# A helical minibinder against a NUDIX hydrolase

A lone arginine supplies the only positively charged side chain at this site on a NUDIX hydrolase from Actinomycetes. Around it lie several acidic residues and a stretch of mostly nonpolar strand and loop. The binder is a helical protein of 94 residues. All structures and binding effects described here are computed, with none measured.

Target sequence: MHEPDAAWRTRFPDLFSETYVAYAGCRTSFTTAAAPDPLVSRLHVVAVTPGGHVVVCRSDQDHRFLPGGTREPGETLLALARRELLEEAGAELVGDLRHVGSHVADSDRPAPYRPHLPHPQAHWSWAVADVRLAGAPTNPDDGETVVEVLTLPPHEATDYLEVHDPVHAAIVRLAGAMGLLAA

Starting binder sequence: MTEREKKFKKLKKQYKAKAKELFLKKFEYNQGNKTLEQIEKIQKVLVEIIEILKQMIEYAPNEKELVISQKRYVTMVKDYFDMLEKYEEVKRNQ

Co-folded model of the target and the binder:
């Protein structure tokens, strides 16, 4: 067990609970330990503006989320973050990523979801990044379309996200408790 | 491709264009332009999107596209009424 996780588990018991994600065929557990880079298959970002506000997104299916997505072949984590921030939030990454934690996903399937993804274990990572808003997100043609991007104080961002996804809300709270959000 | 599928594809293209227009107007609103004029621009685009979505629901070629179109419709109708509430709030504060 990663030693800081014991303290965080006490404060965030639901986040650290082991969960089976049926559609992915994965058993997941959460850790704040550094993720081995080759195992990171997804990244979502708590993006913070200069005023200390958190960027949150809403889709045309009323899903509320932190920007992020699946890693492309050969993509560094910084490149992934930069791409997803522009695509989903119209935000420019400033500086480096600061690690929050990962869901460690252990697959019960014989092959990875896509050929380039790690298997049978992958990390679905979360990080904080400083950003500035630059314009409209570029939204891909298929799937959910982002229809609104808001910048909210951390407390309001967690309330906003909790409506749809308690995990994304918990990550913002954890990032705040870690002192990563400058508020 | 059937005539139904062709019609739906055209509607989806129109929807995607209008959704980008909606985003840009809401982006300006959320960055501080919260005038009655800006709210009216947002409402106008929402009415147009809702009309496109009604047709997408009618012409959906399969259940997957029907369910997605229905979710989009509900979302945009909710947004319309949210913007109507904001319009009345701004009007009262003038």
């Amino acid at each position: 067990m990663h030693e800081p996780d014991a303290a965080w588990r006490t404060r965030f018991p639901d986040l650290f609970s082991e969960t089976y994600v049926a559609y992915a065929g994965c058993r997941t557990s959460f850790t704040t330990a550094a993720a081995p880079d080759p195992l990171v298959s997804r990244l979502h970002v708590v993006a913070v503006t200069p005023g200390g506000h958190v960027v949150v997104c809403r889709s045309d299916q009323d899903h509320r989320f932190l920007p992020g997505g699946t890693r492309e072949p050969g993509e560094t984590l910084l490149a992934l973050a930069r791409r997803e921030l522009l695509e989903e939030a119209g935000a420019e990454l400033v500086g480096d990523l600061r690690h929050v934690g990962s869901h460690v996903a252990d697959s019960d399937r014989p092959a990875p979801y896509r050929p380039h993804l790690p298997h049978p274990q992958a990390h679905w990572s979360w990080a904080v990044a400083d950003v500035r808003l630059a314009g409209a997100p570029t939204n891909p043609d298929d799937g959910e379309t982002v229809v609104e991007v808001l910048t909210l104080p951390p407390h309001e961002a967690t309330d906003y996200l909790e409506v749809h996804d308690p995990v994304h809300a918990a990550i913002v709270r954890l990032a705040g408790a870690m002192g990563l959000l400058a508020a | 491709m059937t005539e139904r599928e062709k019609k739906f594809k055209k509607l989806k293209k129109q929807y995607k264009a209008k959704a980008k227009e909606l985003f840009l107007k809401k982006f300006e609103y959320n960055q501080g332009n919260k005038t009655l004029e800006q709210i009216e621009k947002i409402q106008k685009v929402l009415v147009e999107i809702i009309e496109i979505l009604k047709q997408m629901i009618e012409y959906a070629p399969n259940e997957k596209e029907l369910v997605i179109s229905q979710k989009r419709y509900v979302t945009m109708v909710k947004d319309y009424f949210d913007m109507l509430e904001k319009y009345e709030e701004v009007k009262r504060n003038q």

In the starting model, binder helix 1 runs along the target strand from V147 to L150, with the binder's F23 resting between that strand and the target's A136 and P137. Binder helix 3 faces the target segment from R58, the lone arginine, to D62. Each mutant is built from and compared with the reference, the best design at that point. Substitutions always refer to the binder.

## The surface around R58 and E148

Suppose we need a binder at least as good as the starting design. Does K26Y clear that bar? Yes, it is predicted to surpass it. The lysine on helix 1 forms a salt bridge with the target's E148, but also brings its positive charge close to the target's R58. Tyrosine lies against E148 without either charge interaction, and the binder's F27 loses touch with the target's L133. Relief of the repulsion probably outweighs the lost salt bridge. K26Y is carried forward in the new reference.

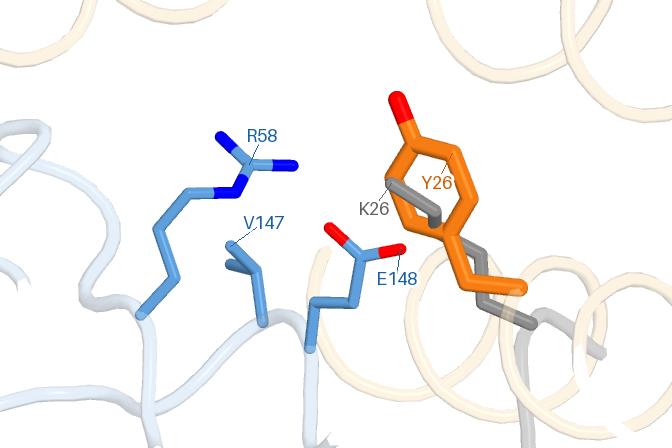
K26Y near the target's R58, V147 and E148, with the old side chain in gray, the new one in orange and target residues in blue. In every panel, a dashed line is a polar contact in that particular model; the description keeps to bonds found in a majority of the models.

Does M76R together with D79W improve or worsen binding? It worsens predicted binding greatly. In the reference, these helix 3 residues touch the target's D60 and form a salt bridge with its R58, respectively. The mutant cannot be placed reliably on the target, so its contacts are unknown. Trading an acid for a bulky ring and adding a positive charge near R58 could both be costly. The reference stays.

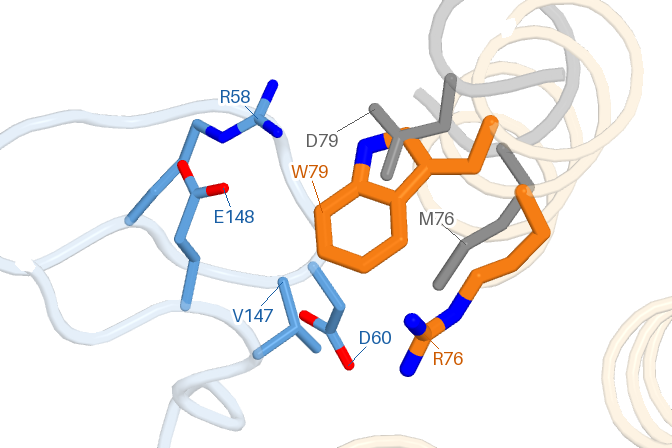
D79W and M76R with the target's R58, D60, V147 and E148.

Does combining Y15F with D79T reduce affinity? Yes, the computed drop is large. Phenylalanine on helix 1 touches the target's D60 but lacks the hydroxyl through which tyrosine hydrogen bonds to it. Threonine offers the target's R58 a neutral hydrogen bond in place of a salt bridge. Elsewhere, the binder's K16 gains a hydrogen bond to the backbone of the target's G143, and the binder's N30 leaves the target's L150. Either substitution could be responsible, and neither is kept.

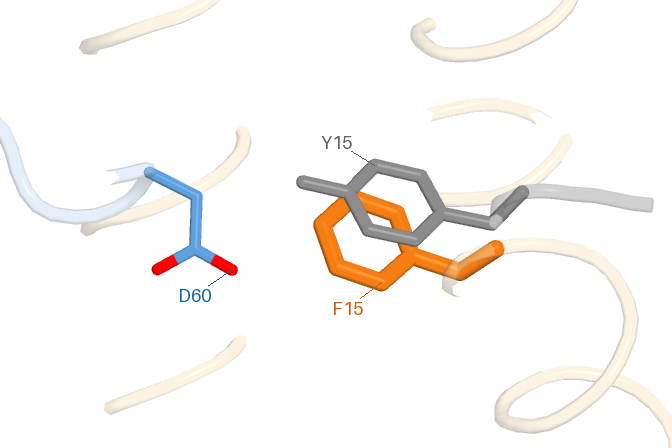
Y15F beside the target's D60.

Consider Y26A with D79N. Does the pair raise, lower or preserve binding? It lowers predicted binding sharply. Alanine gives up the tyrosine's contact with the target's E148 and only grazes V147, while the binder's N30 loses its hydrogen bond to E148. Asparagine has nearly the shape of aspartate and hydrogen bonds to the target's R58, but carries no charge. That hints that charge matters at position 79, although the shrunken side chain at 26 clouds the inference. The pair is dropped.

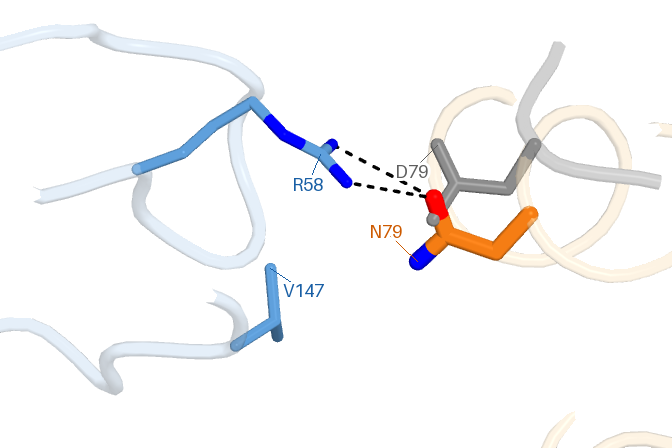
D79N with the target's R58 and V147.

If Y26L and V47I are made together, is the result a stronger or weaker binder? Neither, as it is modelled to be comparable to the reference. Leucine brushes the target's R58, V147 and E148, replacing the ring's firmer contact with E148, and the binder's F27 returns to the target's L133. Position 47, on helix 2, makes no lasting contact with the target as either residue. Leucine, like tyrosine, is uncharged, which may explain why it serves. The reference is unchanged.

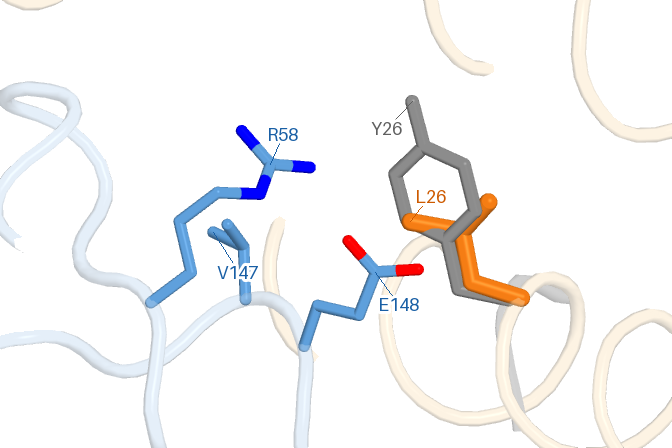
Y26L near the target's R58, V147 and E148.

## The R58 to D62 turn and the neighbouring strand

Does a mutant carrying L24K and M76A at least equal the reference? Yes, it is predicted to match it. L24, on helix 1, only skims the target's A136, and lysine there finds no regular partner. Alanine at 76 is too short to keep the methionine's contact with the target's D60. Both contacts appear dispensable, but with no gain, neither substitution is adopted.

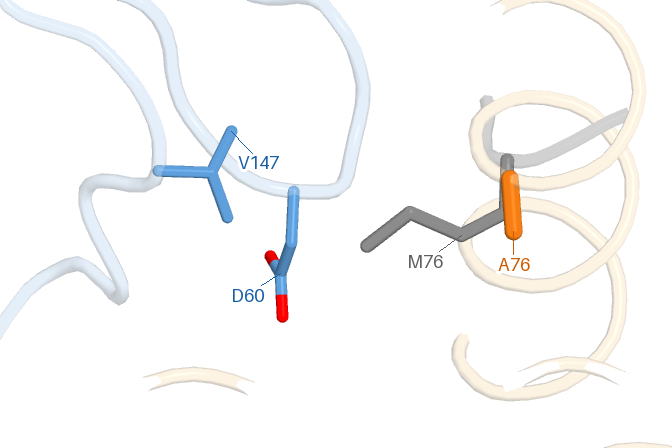
M76A with the target's D60 and V147.

Does D79F improve or worsen binding? It worsens computed binding by a wide margin. The salt bridge to the target's R58 disappears, and phenylalanine makes no persistent contact in its place. On helix 1, the binder's N30 loses its hold on the target's E148 and L150, while Y26 picks up a hydrogen bond to E148. This mutant isolates position 79. Together with the earlier replacements, it suggests that R58 needs a negatively charged partner, so the aspartate stays.

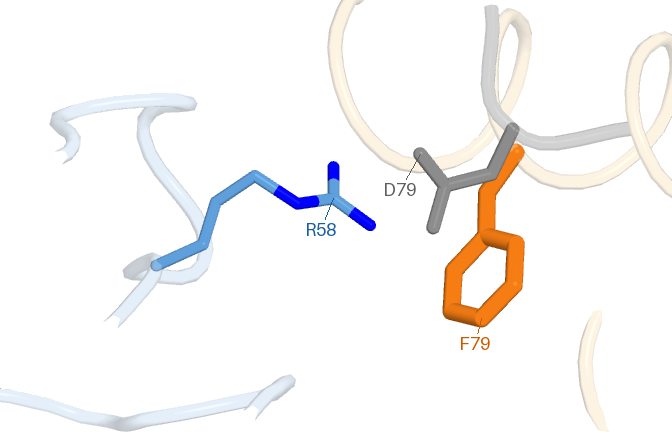
D79F beside the target's R58.

Does T75I with M76L reduce affinity? No, predicted affinity stays about where it is. T75, on helix 3, lies against the target's D60 and D62 and hydrogen bonds to the backbone there. Isoleucine cannot make such bonds, but it has a similar branched shape and spreads across D60, Q61 and D62. Leucine at 76 lets go of D60. A close fit at 75 may make up for the missing hydroxyl. The reference stands.

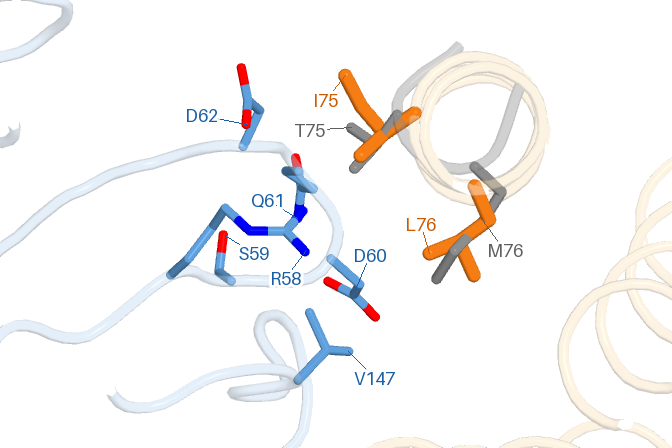
T75I and M76L with the target's R58 to D62 segment and V147.

Consider L22A with Y26L. Does this raise, lower or preserve binding? It lowers it in the prediction. L22, on helix 1, lightly touches the target's V147, and alanine loses that contact. Leucine at 26 keeps contact with the target's E148, and the binder's L24 and F27 settle against the target's A136 and L133. Since Y26L was tolerated alongside V47I, suspicion falls on L22A, though so light a contact explains little. The mutant is set aside.

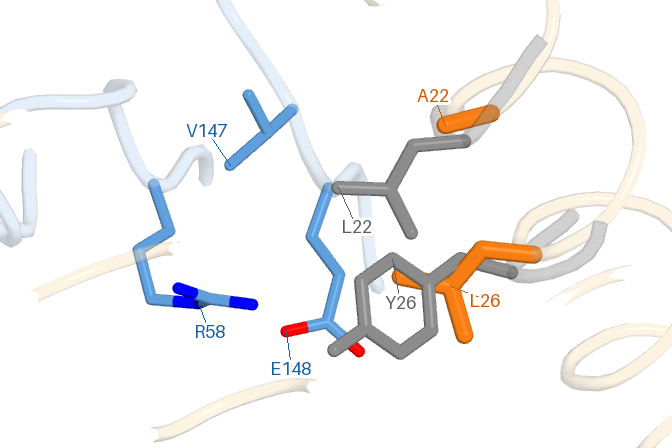
Y26L and L22A near the target's R58, V147 and E148.

If Y26L is made alone, is the binder stronger or weaker? Neither, since its predicted binding is much like that of the reference. The tyrosine's contact with the target's E148 gives way to glancing contacts with R58 and V147. An aromatic ring therefore seems optional here, and L22A becomes the likelier cause of the previous loss. Tyrosine remains in the reference.

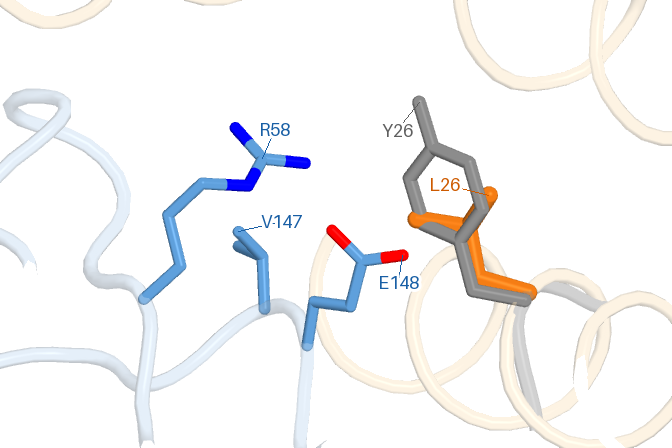
Y26L on its own, with the target's R58, V147 and E148.

Is T75K at least as good as the reference? No, it is predicted to fall short. Lysine gains a salt bridge to the target's D62 and touches Q61, but loses the threonine's backbone hydrogen bonding and its contact with D60. Isoleucine also lacks that hydrogen bonding and was tolerated, so the likelier problem is that a long, flexible, charged side chain fits this turn less well than a compact one. The binder's K78 already pairs with D62, so another lysine may add little. Threonine is retained.

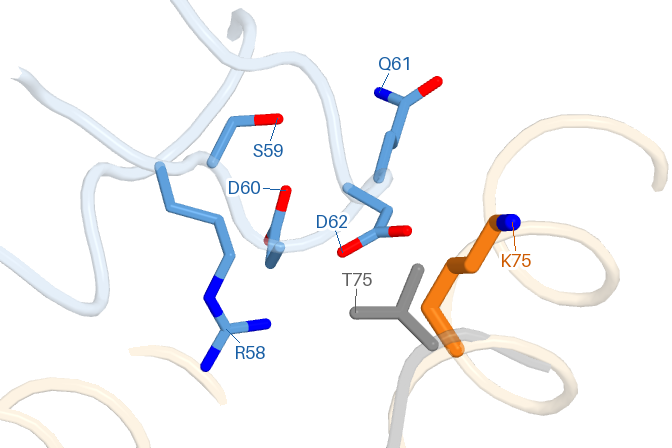
T75K against the target's R58, S59, D60, Q61 and D62.

## Helix 1 along the N139 to L150 stretch

Does K12Y together with A19I improve or worsen binding? It improves predicted binding. K12 has no regular target partner, and tyrosine just reaches the target's D141. A19 only grazes the target's T145, whereas isoleucine nestles against both T145 and V147. Between them, the binder's K16 exchanges its hydrogen bond to T145 for a simple contact, and gains a salt bridge to D141 and a hydrogen bond to the backbone of N139. Better filling of the nonpolar surface and the repositioned lysine are plausible reasons, but neither substitution is tested alone. Both enter the new reference.

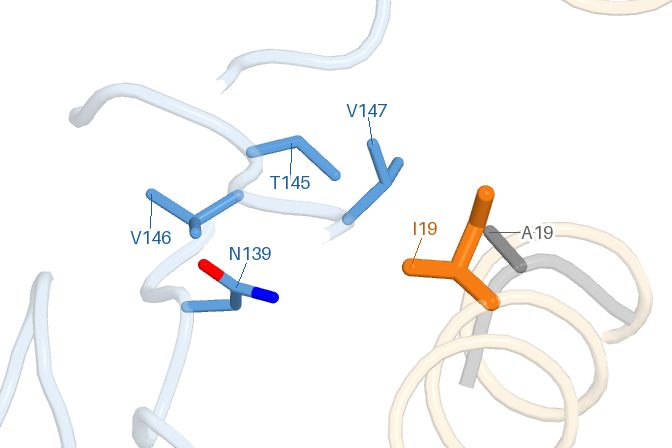
A19I with the target's N139, T145, V146 and V147.

Does N30R with D79F reduce affinity? Yes, it is computed to reduce it severely. N30, on helix 1, hydrogen bonds to the target's E148 and rests against L150, while arginine merely brushes both. Phenylalanine again removes the salt bridge to the target's R58. The binder's Y12 and K16 gain hydrogen bonds to the target loop, but K16 loses its salt bridge to D141. D79F was already very damaging alone, so this says little about N30R. Neither is carried forward.

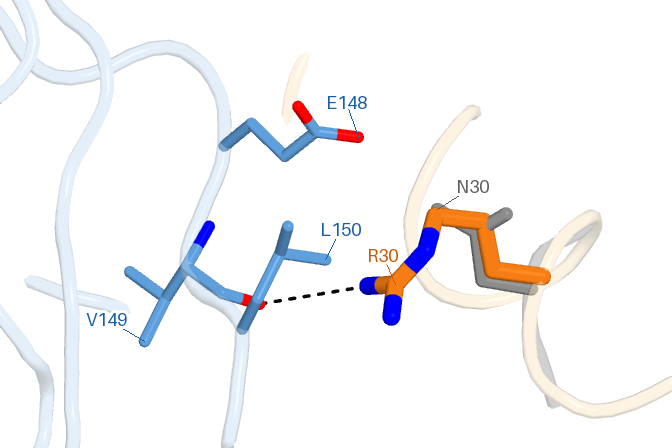
N30R near the target's E148, V149 and L150, with the old binder laid onto the new pose.

Consider Y15R with N30Y. Is binding raised, lowered or preserved? The model has it lowered greatly. Arginine replaces the tyrosine's hydrogen bond and close contact with the target's D60 by a salt bridge. Tyrosine at 30 still hydrogen bonds to the target's E148 and touches L150. These look reasonable locally, but the binder's K16 loses D141 and T145, and its Y26 loses E148. The substitutions may disturb how helix 1 sits, though their shares of the loss cannot be separated. The reference holds.

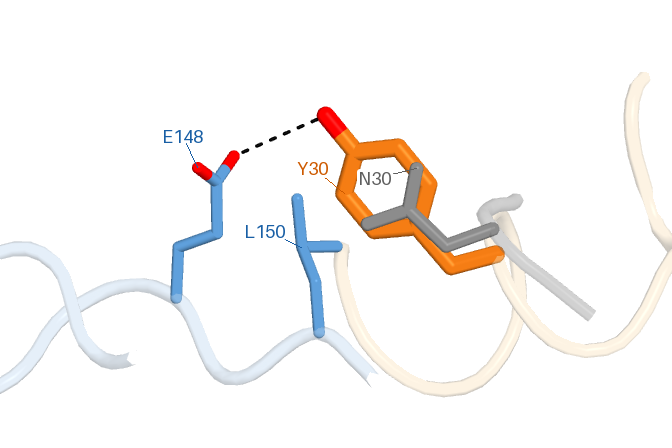
N30Y beside the target's E148 and L150.

If K16R and N30F are made, is the binder stronger or weaker? Much weaker, by prediction. Arginine keeps the lysine's links to the target's N139 and D141 and hydrogen bonds to T145. Phenylalanine lies against the target's E148 and L150 but cannot form the asparagine's hydrogen bond. The binder's Y26 again loses E148, and its Y15 sits less closely against D60. Both aromatic replacements at 30 coincide with Y26 leaving E148, which suggests crowding, although K16R is not ruled out. This pair is also dropped.

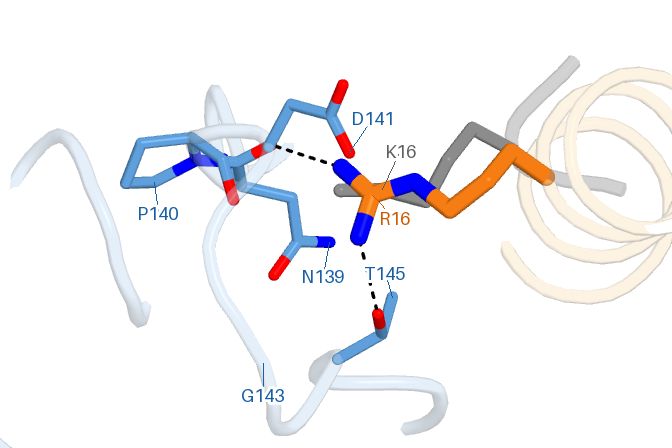
K16R with the target's N139, P140, D141, G143 and T145.

Does L22W at least match the reference? No, its predicted binding falls short. Where leucine only grazes the target's V147, tryptophan presses against it and hydrogen bonds to its backbone. The binder's K16 and Y26 also gain hydrogen bonds, but its N30 loses both E148 and L150 on the target. The large ring may gain its contacts at the expense of the fit farther along the helix. With alanine also suspect here, a medium side chain seems best suited, and leucine stays.

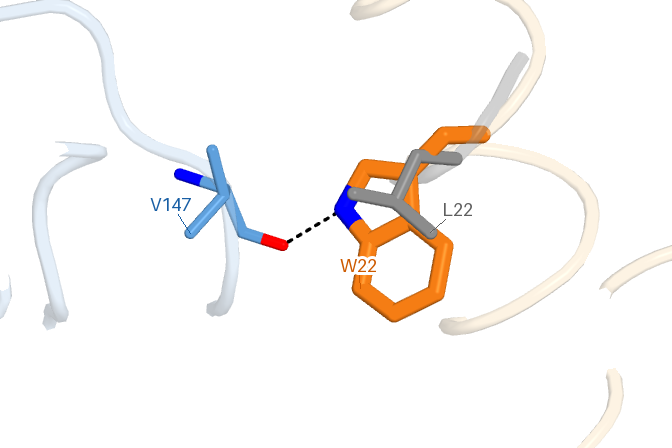
L22W against the target's V147.

## The side chains facing D60 and E148

Does M76N improve or worsen binding? Neither, as the computed effect looks neutral. Asparagine gives up the methionine's contact with the target's D60, while the binder's Y12 draws closer to the target's D141. This agrees with the alanine and leucine mutants and suggests that the contact from position 76 contributes little. The reference keeps methionine.

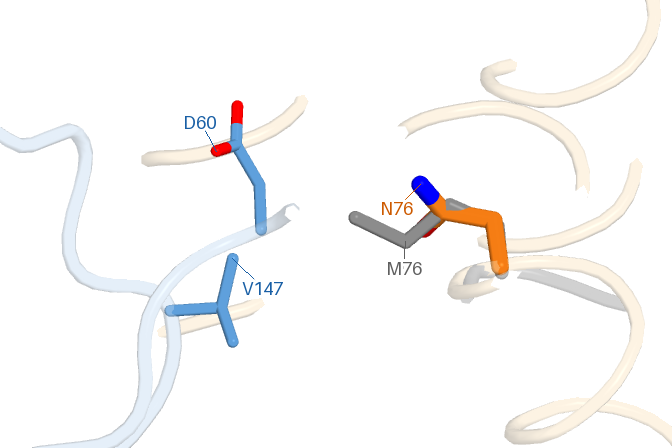
M76N with the target's D60 and V147.

Does Y26L reduce affinity now that Y12 and I19 are present? No, it leaves predicted affinity about the same. Leucine again trades firm contact with the target's E148 for light touches on R58, V147 and E148, and the binder's F27 regains the target's L133. That recovered contact may offset the smaller side chain. The reference is not replaced.

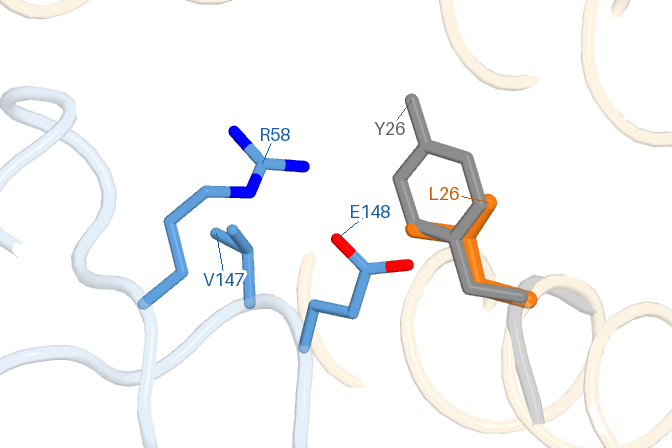
Y26L in the design carrying Y12 and I19, near the target's R58, V147 and E148.

## What the target asks of a binder

The best design overall carries K12Y, A19I and K26Y. It is predicted to bind far better than the starting design, and its interface is modelled with confidence.

Final binder sequence: MTEREKKFKKLYKQYKAKIKELFLKYFEYNQGNKTLEQIEKIQKVLVEIIEILKQMIEYAPNEKELVISQKRYVTMVKDYFDMLEKYEEVKRNQ

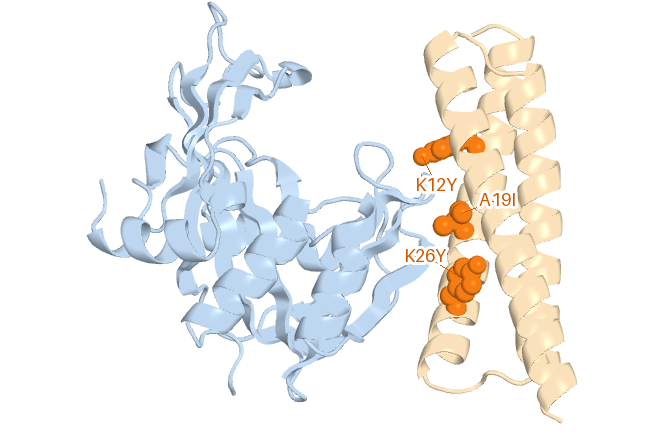
The whole final complex, with the target in pale blue, the binder in pale orange and the side chains that differ from the start as orange spheres.

On helix 3, the predictions most clearly favor an aspartate at binder position 79, paired with the target's R58. Every mutant lacking it fares far worse, even when a hydrogen bond remains. Position 75 appears to suit a compact, branched side chain against the target's D60 to D62 turn, while 76 accepts several uncharged residues. The binder's R72 and K78 form salt bridges with D60 and D62, though neither is tested.

On helix 1, the predictions favor tyrosine or leucine at 26, a medium nonpolar residue at 22, and isoleucine at 19 together with tyrosine at 12. The untested F23 covers the target's nonpolar patch around P137 and V149. The binder's Y15, K16 and N30 supply polar links to the target's D60, D141 and E148, respectively. They are worth keeping, although their replacements are only seen in double mutants.

The changes the predictions disfavor are loss of the acid at 79, lysine at 26 or 75, tryptophan at 22 and, less certainly, alanine at 22 or a large side chain at 30. On this target, a new salt bridge or hydrogen bond is not enough to improve predicted binding when it displaces the contacts around it.